# Editing a minibinder for a DUF2505 protein

The target is a DUF2505 domain-containing protein from Mycobacteriales.

Target sequence: MPRTFEVAVTSPHSTRQVFDAFAATTYWHDRYAAFGSSMTLDELDRTSTPDGESVRLVMTEDLRADRLPSVIARVYPGELKVRTTEHWQVGGDDRVHGTIEITVLGAPGSGRGHARIEPASGGSRMVVDGTVEVRLPLVGGRVESAIGAEFRRLIPDVGRFTTEWIDNHD

Starting binder sequence: GKSLAEIRQELINILENQPPSPAMIEALRSARKEVIEEKEANADTPMAEKYQDLADAIDELIEEAEERLEEEAEQ

Computed backbone of the complex, before any changes:
Amino acid sequence: MPRTFEVAVTSPHSTRQVFDAFAATTYWHDRYAAFGSSMTLDELDRTSTPDGESVRLVMTEDLRADRLPSVIARVYPGELKVRTTEHWQVGGDDRVHGTIEITVLGAPGSGRGHARIEPASGGSRMVVDGTVEVRLPLVGGRVESAIGAEFRRLIPDVGRFTTEWIDNHD
Amino acid sequence: GKSLAEIRQELINILENQPPSPAMIEALRSARKEVIEEKEANADTPMAEKYQDLADAIDELIEEAEERLEEEAEQ
């Protein structure tokens, strides 16, 4: 049974400042250094659409064993990999919309998420929601719950990193 | 004898291809037996600890499967 999650993060920066960070190659290199040296930015493409600017990015990282239920880490050989595809689109009224797709390479796990970044008092607010599915009949639900909990924990940490990053790249 | 990687692949096949069932539990028990046989064959090497760790993981899987079957029987 797929597991859903929702997380909200506030920022003192505008929605545009956050979008510009996500659209910058240097942001991702600095983020990888801060959170995990094994992540690779495979693609970052900025484009213009009739509704505004967008960015598409693809990244691959090793799935850290200490972030998994221990039985999965002990059974699956080597380091599993995660491929994440994100698409961020600037819309009307200073809003930014995001889609997130996640595939676990080497195990039957996947995720899909949506994000919105909206103006808020003192800056902006991002809400991320998503679904994680692990197709293991015996243990998938427990693994899905653990991954969802890690996303709820990780997204605020990324938010703090992003705030500091923008402050240092004004 | 089988390598650690070959036994892990057997476990992956068991986990991905069938629901909890008495047959799954028997497959897990058989894999555990193989792991312990390889542990004993490698008793004087660092690999013994890796085999024991895998046997412990299989025990956790068997417990989970037994719990799921008990829940189903209560419904």

The structures, and each edit's effect on the interface, are predicted rather than measured.

## Trial 1

Are the binder edits P to L at position 19 and P to I at position 20 predicted to be favourable or unfavourable for binding?

Strongly unfavourable compared with the reference, the best design so far, which here is the starting binder. In its loop, P19 grazes target P137, while P20 rests against target P137 and L138. The variant has no reliable placement. Both replacements are hydrophobic, so losing proline's rigidity may be the problem.

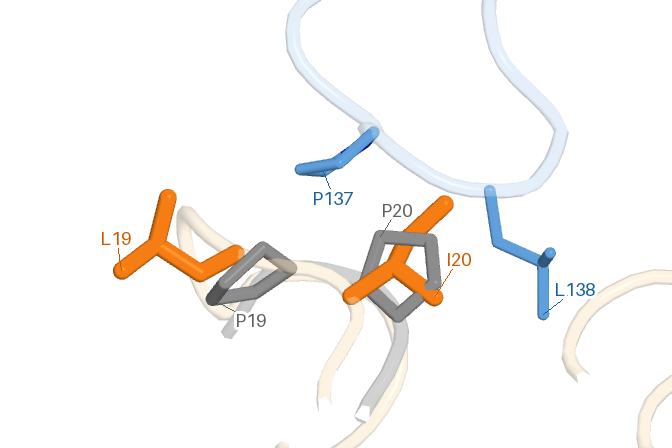
P to L at 19 and P to I at 20 beside target P137 and L138, with old side chains gray, new ones orange and target residues blue. Here and below, any dashes link polar atoms that lie close in one sampled model; the text follows the consensus of the predictions, so the two can differ.

## Trial 2

Good or bad for predicted binding: E to S at position 16 with A to D at position 65?

Very bad. Binder E16, in helix 1, hydrogen-bonds to target Y76 and lies against P108 and L136. Binder A65, in helix 3, touches target L138. The variant's position is uncertain, but serine may fall short of the tyrosine, and aspartate would put charge against a leucine.

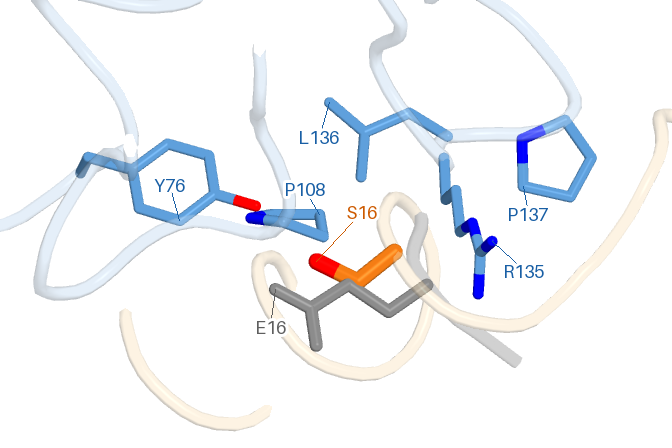
E to S at 16, overlaid on the reference pose near target Y76, P108 and L136.

## Trial 3

Are R to A at position 8 and L to F at position 15 expected to increase affinity?

No; a large decrease is expected. In helix 1, binder R8 hydrogen-bonds to the target's R74 backbone and leans on V75, while binder L15 brushes target V75 and L136 through L138. No dependable pose emerges. Alanine cannot make arginine's bond, and phenylalanine may crowd its neighbours.

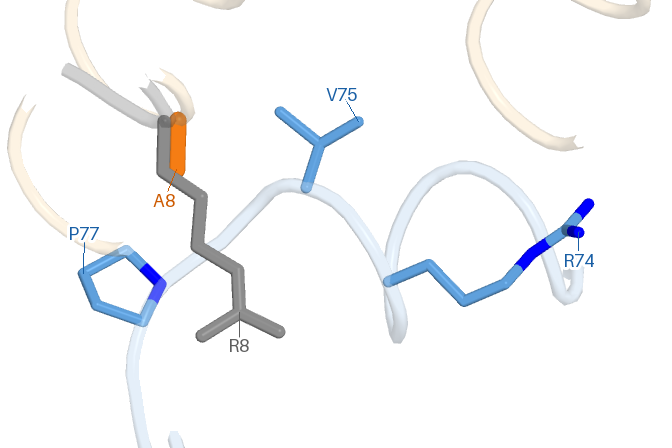
R to A at 8, overlaid on the reference pose near target R74, V75 and P77.

## Trial 4

Do E to D at position 16 and P to K at position 20 help, hurt or leave predicted binding unchanged?

They hurt badly, leaving the binder's placement unresolved. Aspartate keeps the charge of binder E16 but may not reach target Y76. Lysine puts a flexible, charged chain where proline meets the target's nonpolar P137 and L138.

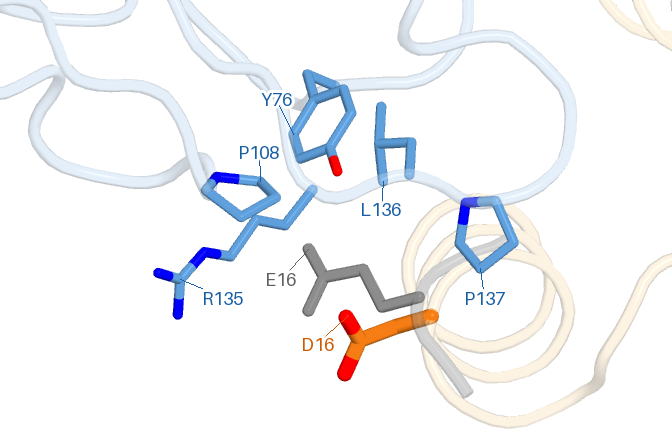
E to D at 16, overlaid on the reference pose near target Y76, P108 and L136.

## Trial 5

Is R to M at position 8 with E to W at position 16 favourable or unfavourable in the prediction?

Highly unfavourable, with no trustworthy pose. Methionine cannot replace the binder's hydrogen bond to the target's R74 backbone, and bulky tryptophan is a poor mimic of the glutamate that bonds to target Y76. Either loss could be responsible.

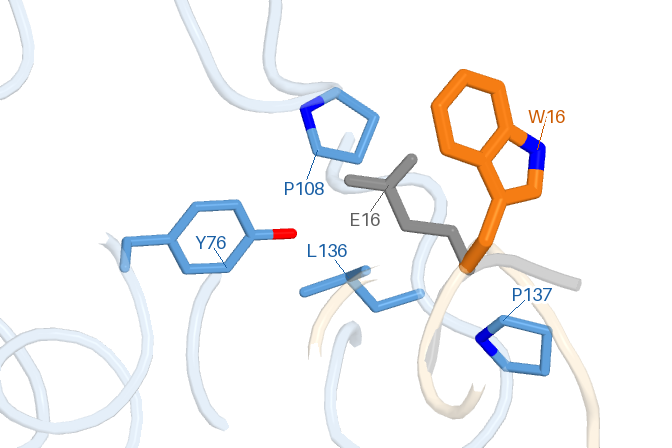
E to W at 16, overlaid on the reference pose near target Y76, P108 and L136.

## Trial 6

Good or bad for modelled binding: E to Y at position 16 with A to Q at position 57?

Very bad, and the variant cannot be placed with confidence. Binder A57, in helix 3, sits against target R74, where glutamine may not fit. Smaller and larger replacements for binder E16 have now fared poorly, suggesting that glutamate's reach and charge both suit this site, though each came with another edit.

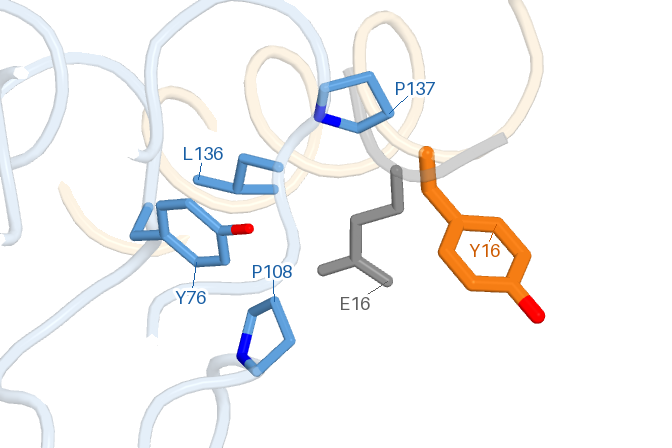
E to Y at 16, overlaid on the reference pose near target Y76, P108 and L136.

## Trial 7

Should L to I at position 11 and E to F at position 60 raise the predicted affinity?

No; a steep fall is expected. Binder L11, in helix 1, contacts target V75, and binder E60, in helix 3, forms a salt bridge with target R74. The new pose is unreliable, but phenylalanine cannot form that bridge, and isoleucine's branching may alter the fit.

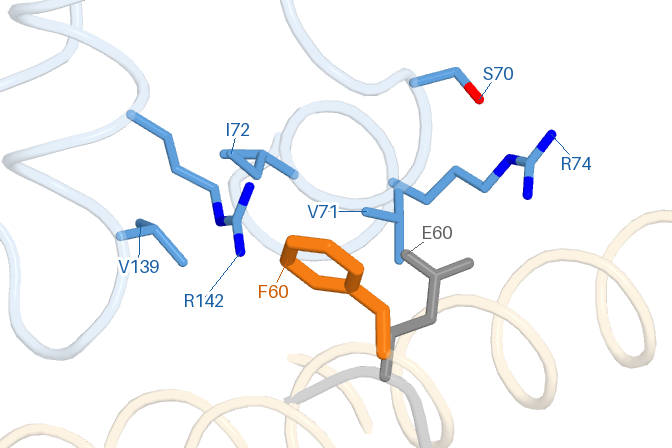
E to F at 60, with target V71, R74 and R142.

## Trial 8

How do R to Y at position 8 and L to K at position 15 rate for predicted binding: helpful, harmful or neutral?

Very harmful, with no clear docking position. Tyrosine may be unable to reproduce the bond from binder R8 to the target's R74 backbone. Lysine would bring charge to the nonpolar patch around target V75 and L138.

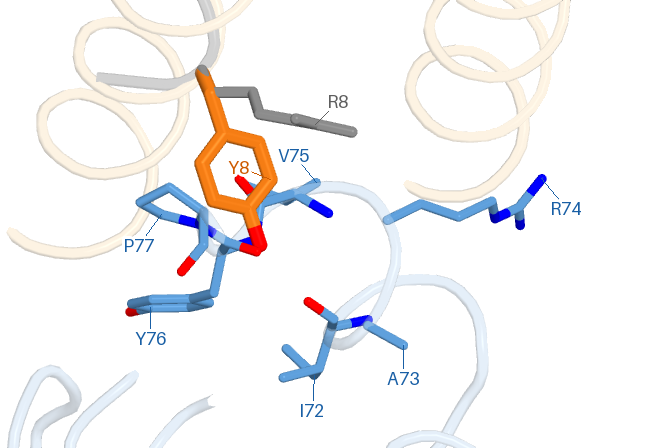
R to Y at 8, overlaid on the reference pose near target R74, V75 and P77.

## Trial 9

Are I to P at position 12 and Q to M at position 18 predicted to be favourable or unfavourable?

Strongly unfavourable. Binder I12 nestles against target Y76 and P77, while the binder's loop residue Q18 only skims target P137. No convincing pose results. Proline, which disrupts helices, is the likelier culprit in the middle of helix 1.

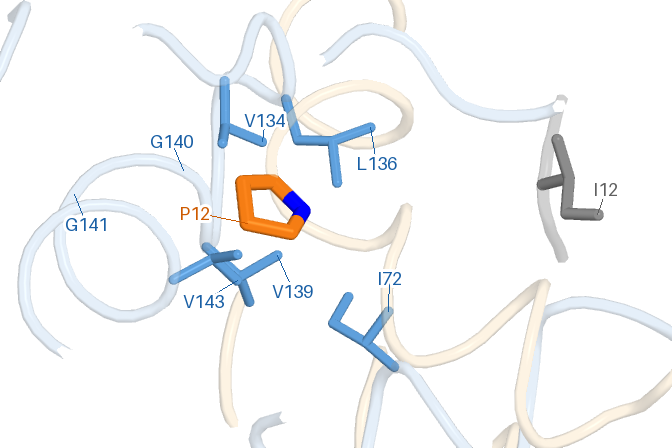
I to P at 12, overlaid on the reference pose, with target residues including I72, L136 and V139.

## Trial 10

Good or bad for predicted binding: I to K at position 12 with R to Q at position 68?

Good, and this design becomes the reference. Binder K12 keeps isoleucine's contact with target Y76, plausibly through its long hydrocarbon stem, but drops P77. In helix 3, binder R68 hydrogen-bonds to the backbone of target P137 and L138, whereas Q68 bonds only to L138. These reduced contacts do not explain the gain, and neither edit can be credited alone.

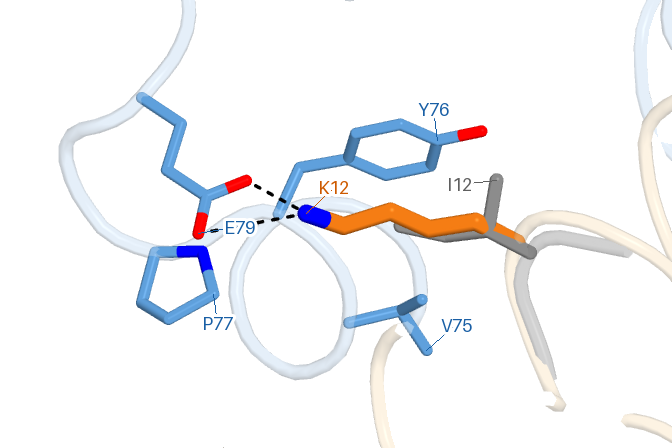
I to K at 12, with target V75, Y76, P77 and E79.

## Trial 11

Are Q to M at position 18 and A to K at position 27 expected to increase affinity?

Yes, an increase is expected, and both edits join the reference. Binder M18 grazes target P137 just as glutamine does, and position 27, in helix 2, makes no consistent target contact with either side chain. Elsewhere, binder E60 gains contact with target V71. The benefit may be indirect, since the edited residues' contacts do not account for it.

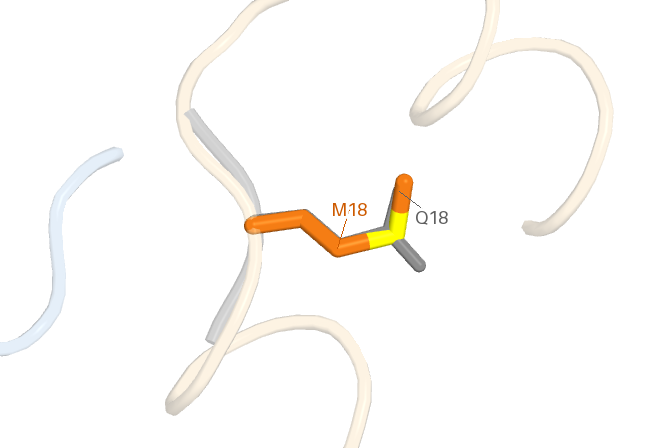
Q to M at 18, with no target residue near enough to draw.

## Trial 12

Do D to E at position 53 and L to I at position 54 help, hurt or leave modelled binding unchanged?

They hurt, so the reference stands. In helix 3, binder D53 lies against target R74, making a salt bridge and a backbone hydrogen bond. E53 keeps only the hydrogen bond. Binder position 54 just brushes R74 before and after.

In helix 1, binder R8, K12 and E16 gain contact with target V75, P77 and Y76 respectively, while K12 loses V75. The longer acid or the branched isoleucine may shift how the binder sits.

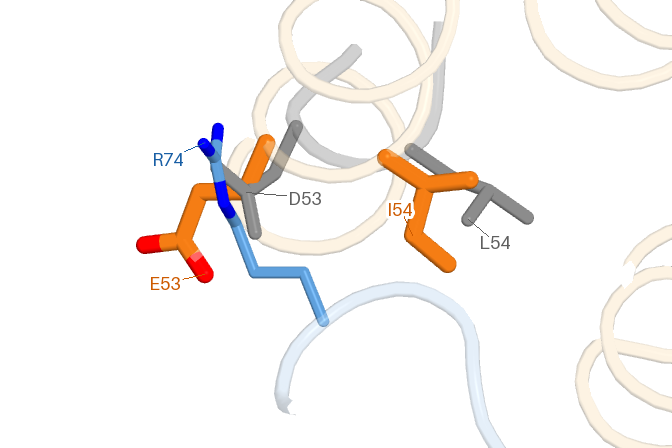
D to E at 53 and L to I at 54, beside target R74.

## Trial 13

Is K to N at position 12 with E to D at position 60 favourable or unfavourable for predicted binding?

Very unfavourable. In the current reference, binder K12 lies along target V75 and Y76 and forms a salt bridge with E79. The shorter, neutral N12 retains only Y76. Binder D60 preserves both the contact with target V71 and the bridge to R74, so suspicion falls mainly on losing lysine.

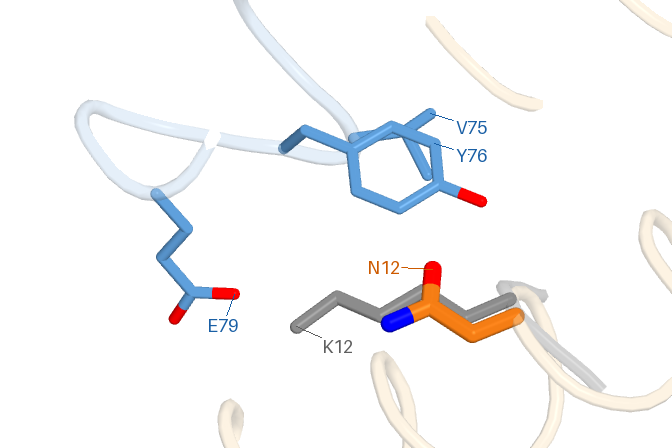
K to N at 12, with target V75, Y76 and E79.

## Trial 14

Good or bad for computed binding: R to S at position 8 with P to I at position 20?

Very bad. Binder R8 bonds to the target's R74 backbone and now rests on P77, whereas S8 merely grazes V75. Binder I20 keeps proline's contacts with target P137 and L138, but binder E60 loses target V71. Serine's short reach is a plausible cause, though a looser loop could contribute.

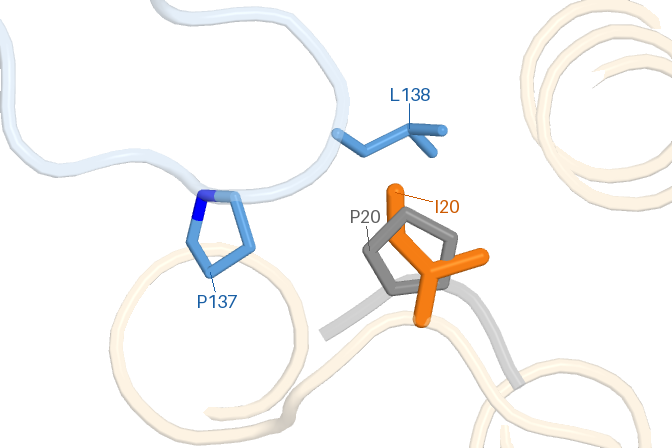
P to I at 20, against target P137 and L138.

## Trial 15

Are A to D at position 5 and D to S at position 53 expected to increase affinity?

No; little change is expected, and the reference is kept. Binder position 5, in helix 1, has no lasting target contact either way. Binder S53 keeps the backbone hydrogen bond to target R74 but loses the packing and salt bridge, while binder A57 gains target V71. That bridge appears dispensable, so its loss alone probably does not explain trial 12.

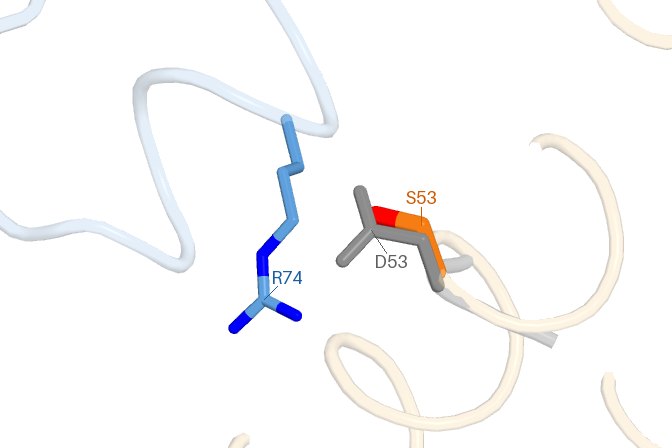
D to S at 53, beside target R74.

## What the predictions favour

The best design comes from trial 11 and is predicted to bind far better than the start, with a confidently modelled interface. It carries I to K at position 12, Q to M at position 18, A to K at position 27 and R to Q at position 68.

Final binder sequence: GKSLAEIRQELKNILENMPPSPAMIEKLRSARKEVIEEKEANADTPMAEKYQDLADAIDELIEEAEEQLEEEAEQ

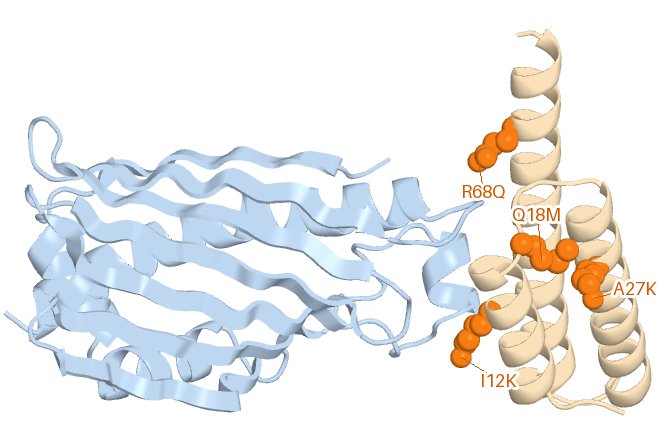
The final complex, with the target pale blue, the binder pale orange and changed side chains as orange spheres.

Because edits came in pairs, preferences at single positions are inferences. Along target R74 through E79, the predictions favour long polar side chains on helix 1: R8 for the R74 backbone, K12 for Y76 and E79, and E16 for Y76. Binder L11 supplies nonpolar contact with target V75. From helix 3, a small A57 and an acidic residue at 60 meet target R74, while the charge at 53 seems optional.

Around target L138, the predictions favour nonpolar packing from binder L15, P20, M24, L61 and A65. At the edge of this patch, binder Q68 bonds to the L138 backbone and binder E64 pairs with target R142.

The changes to avoid are replacing binder R8, E16 or P20, shortening K12, putting proline in helix 1, and placing charge at 15 or 65 against the target's hydrophobic patch.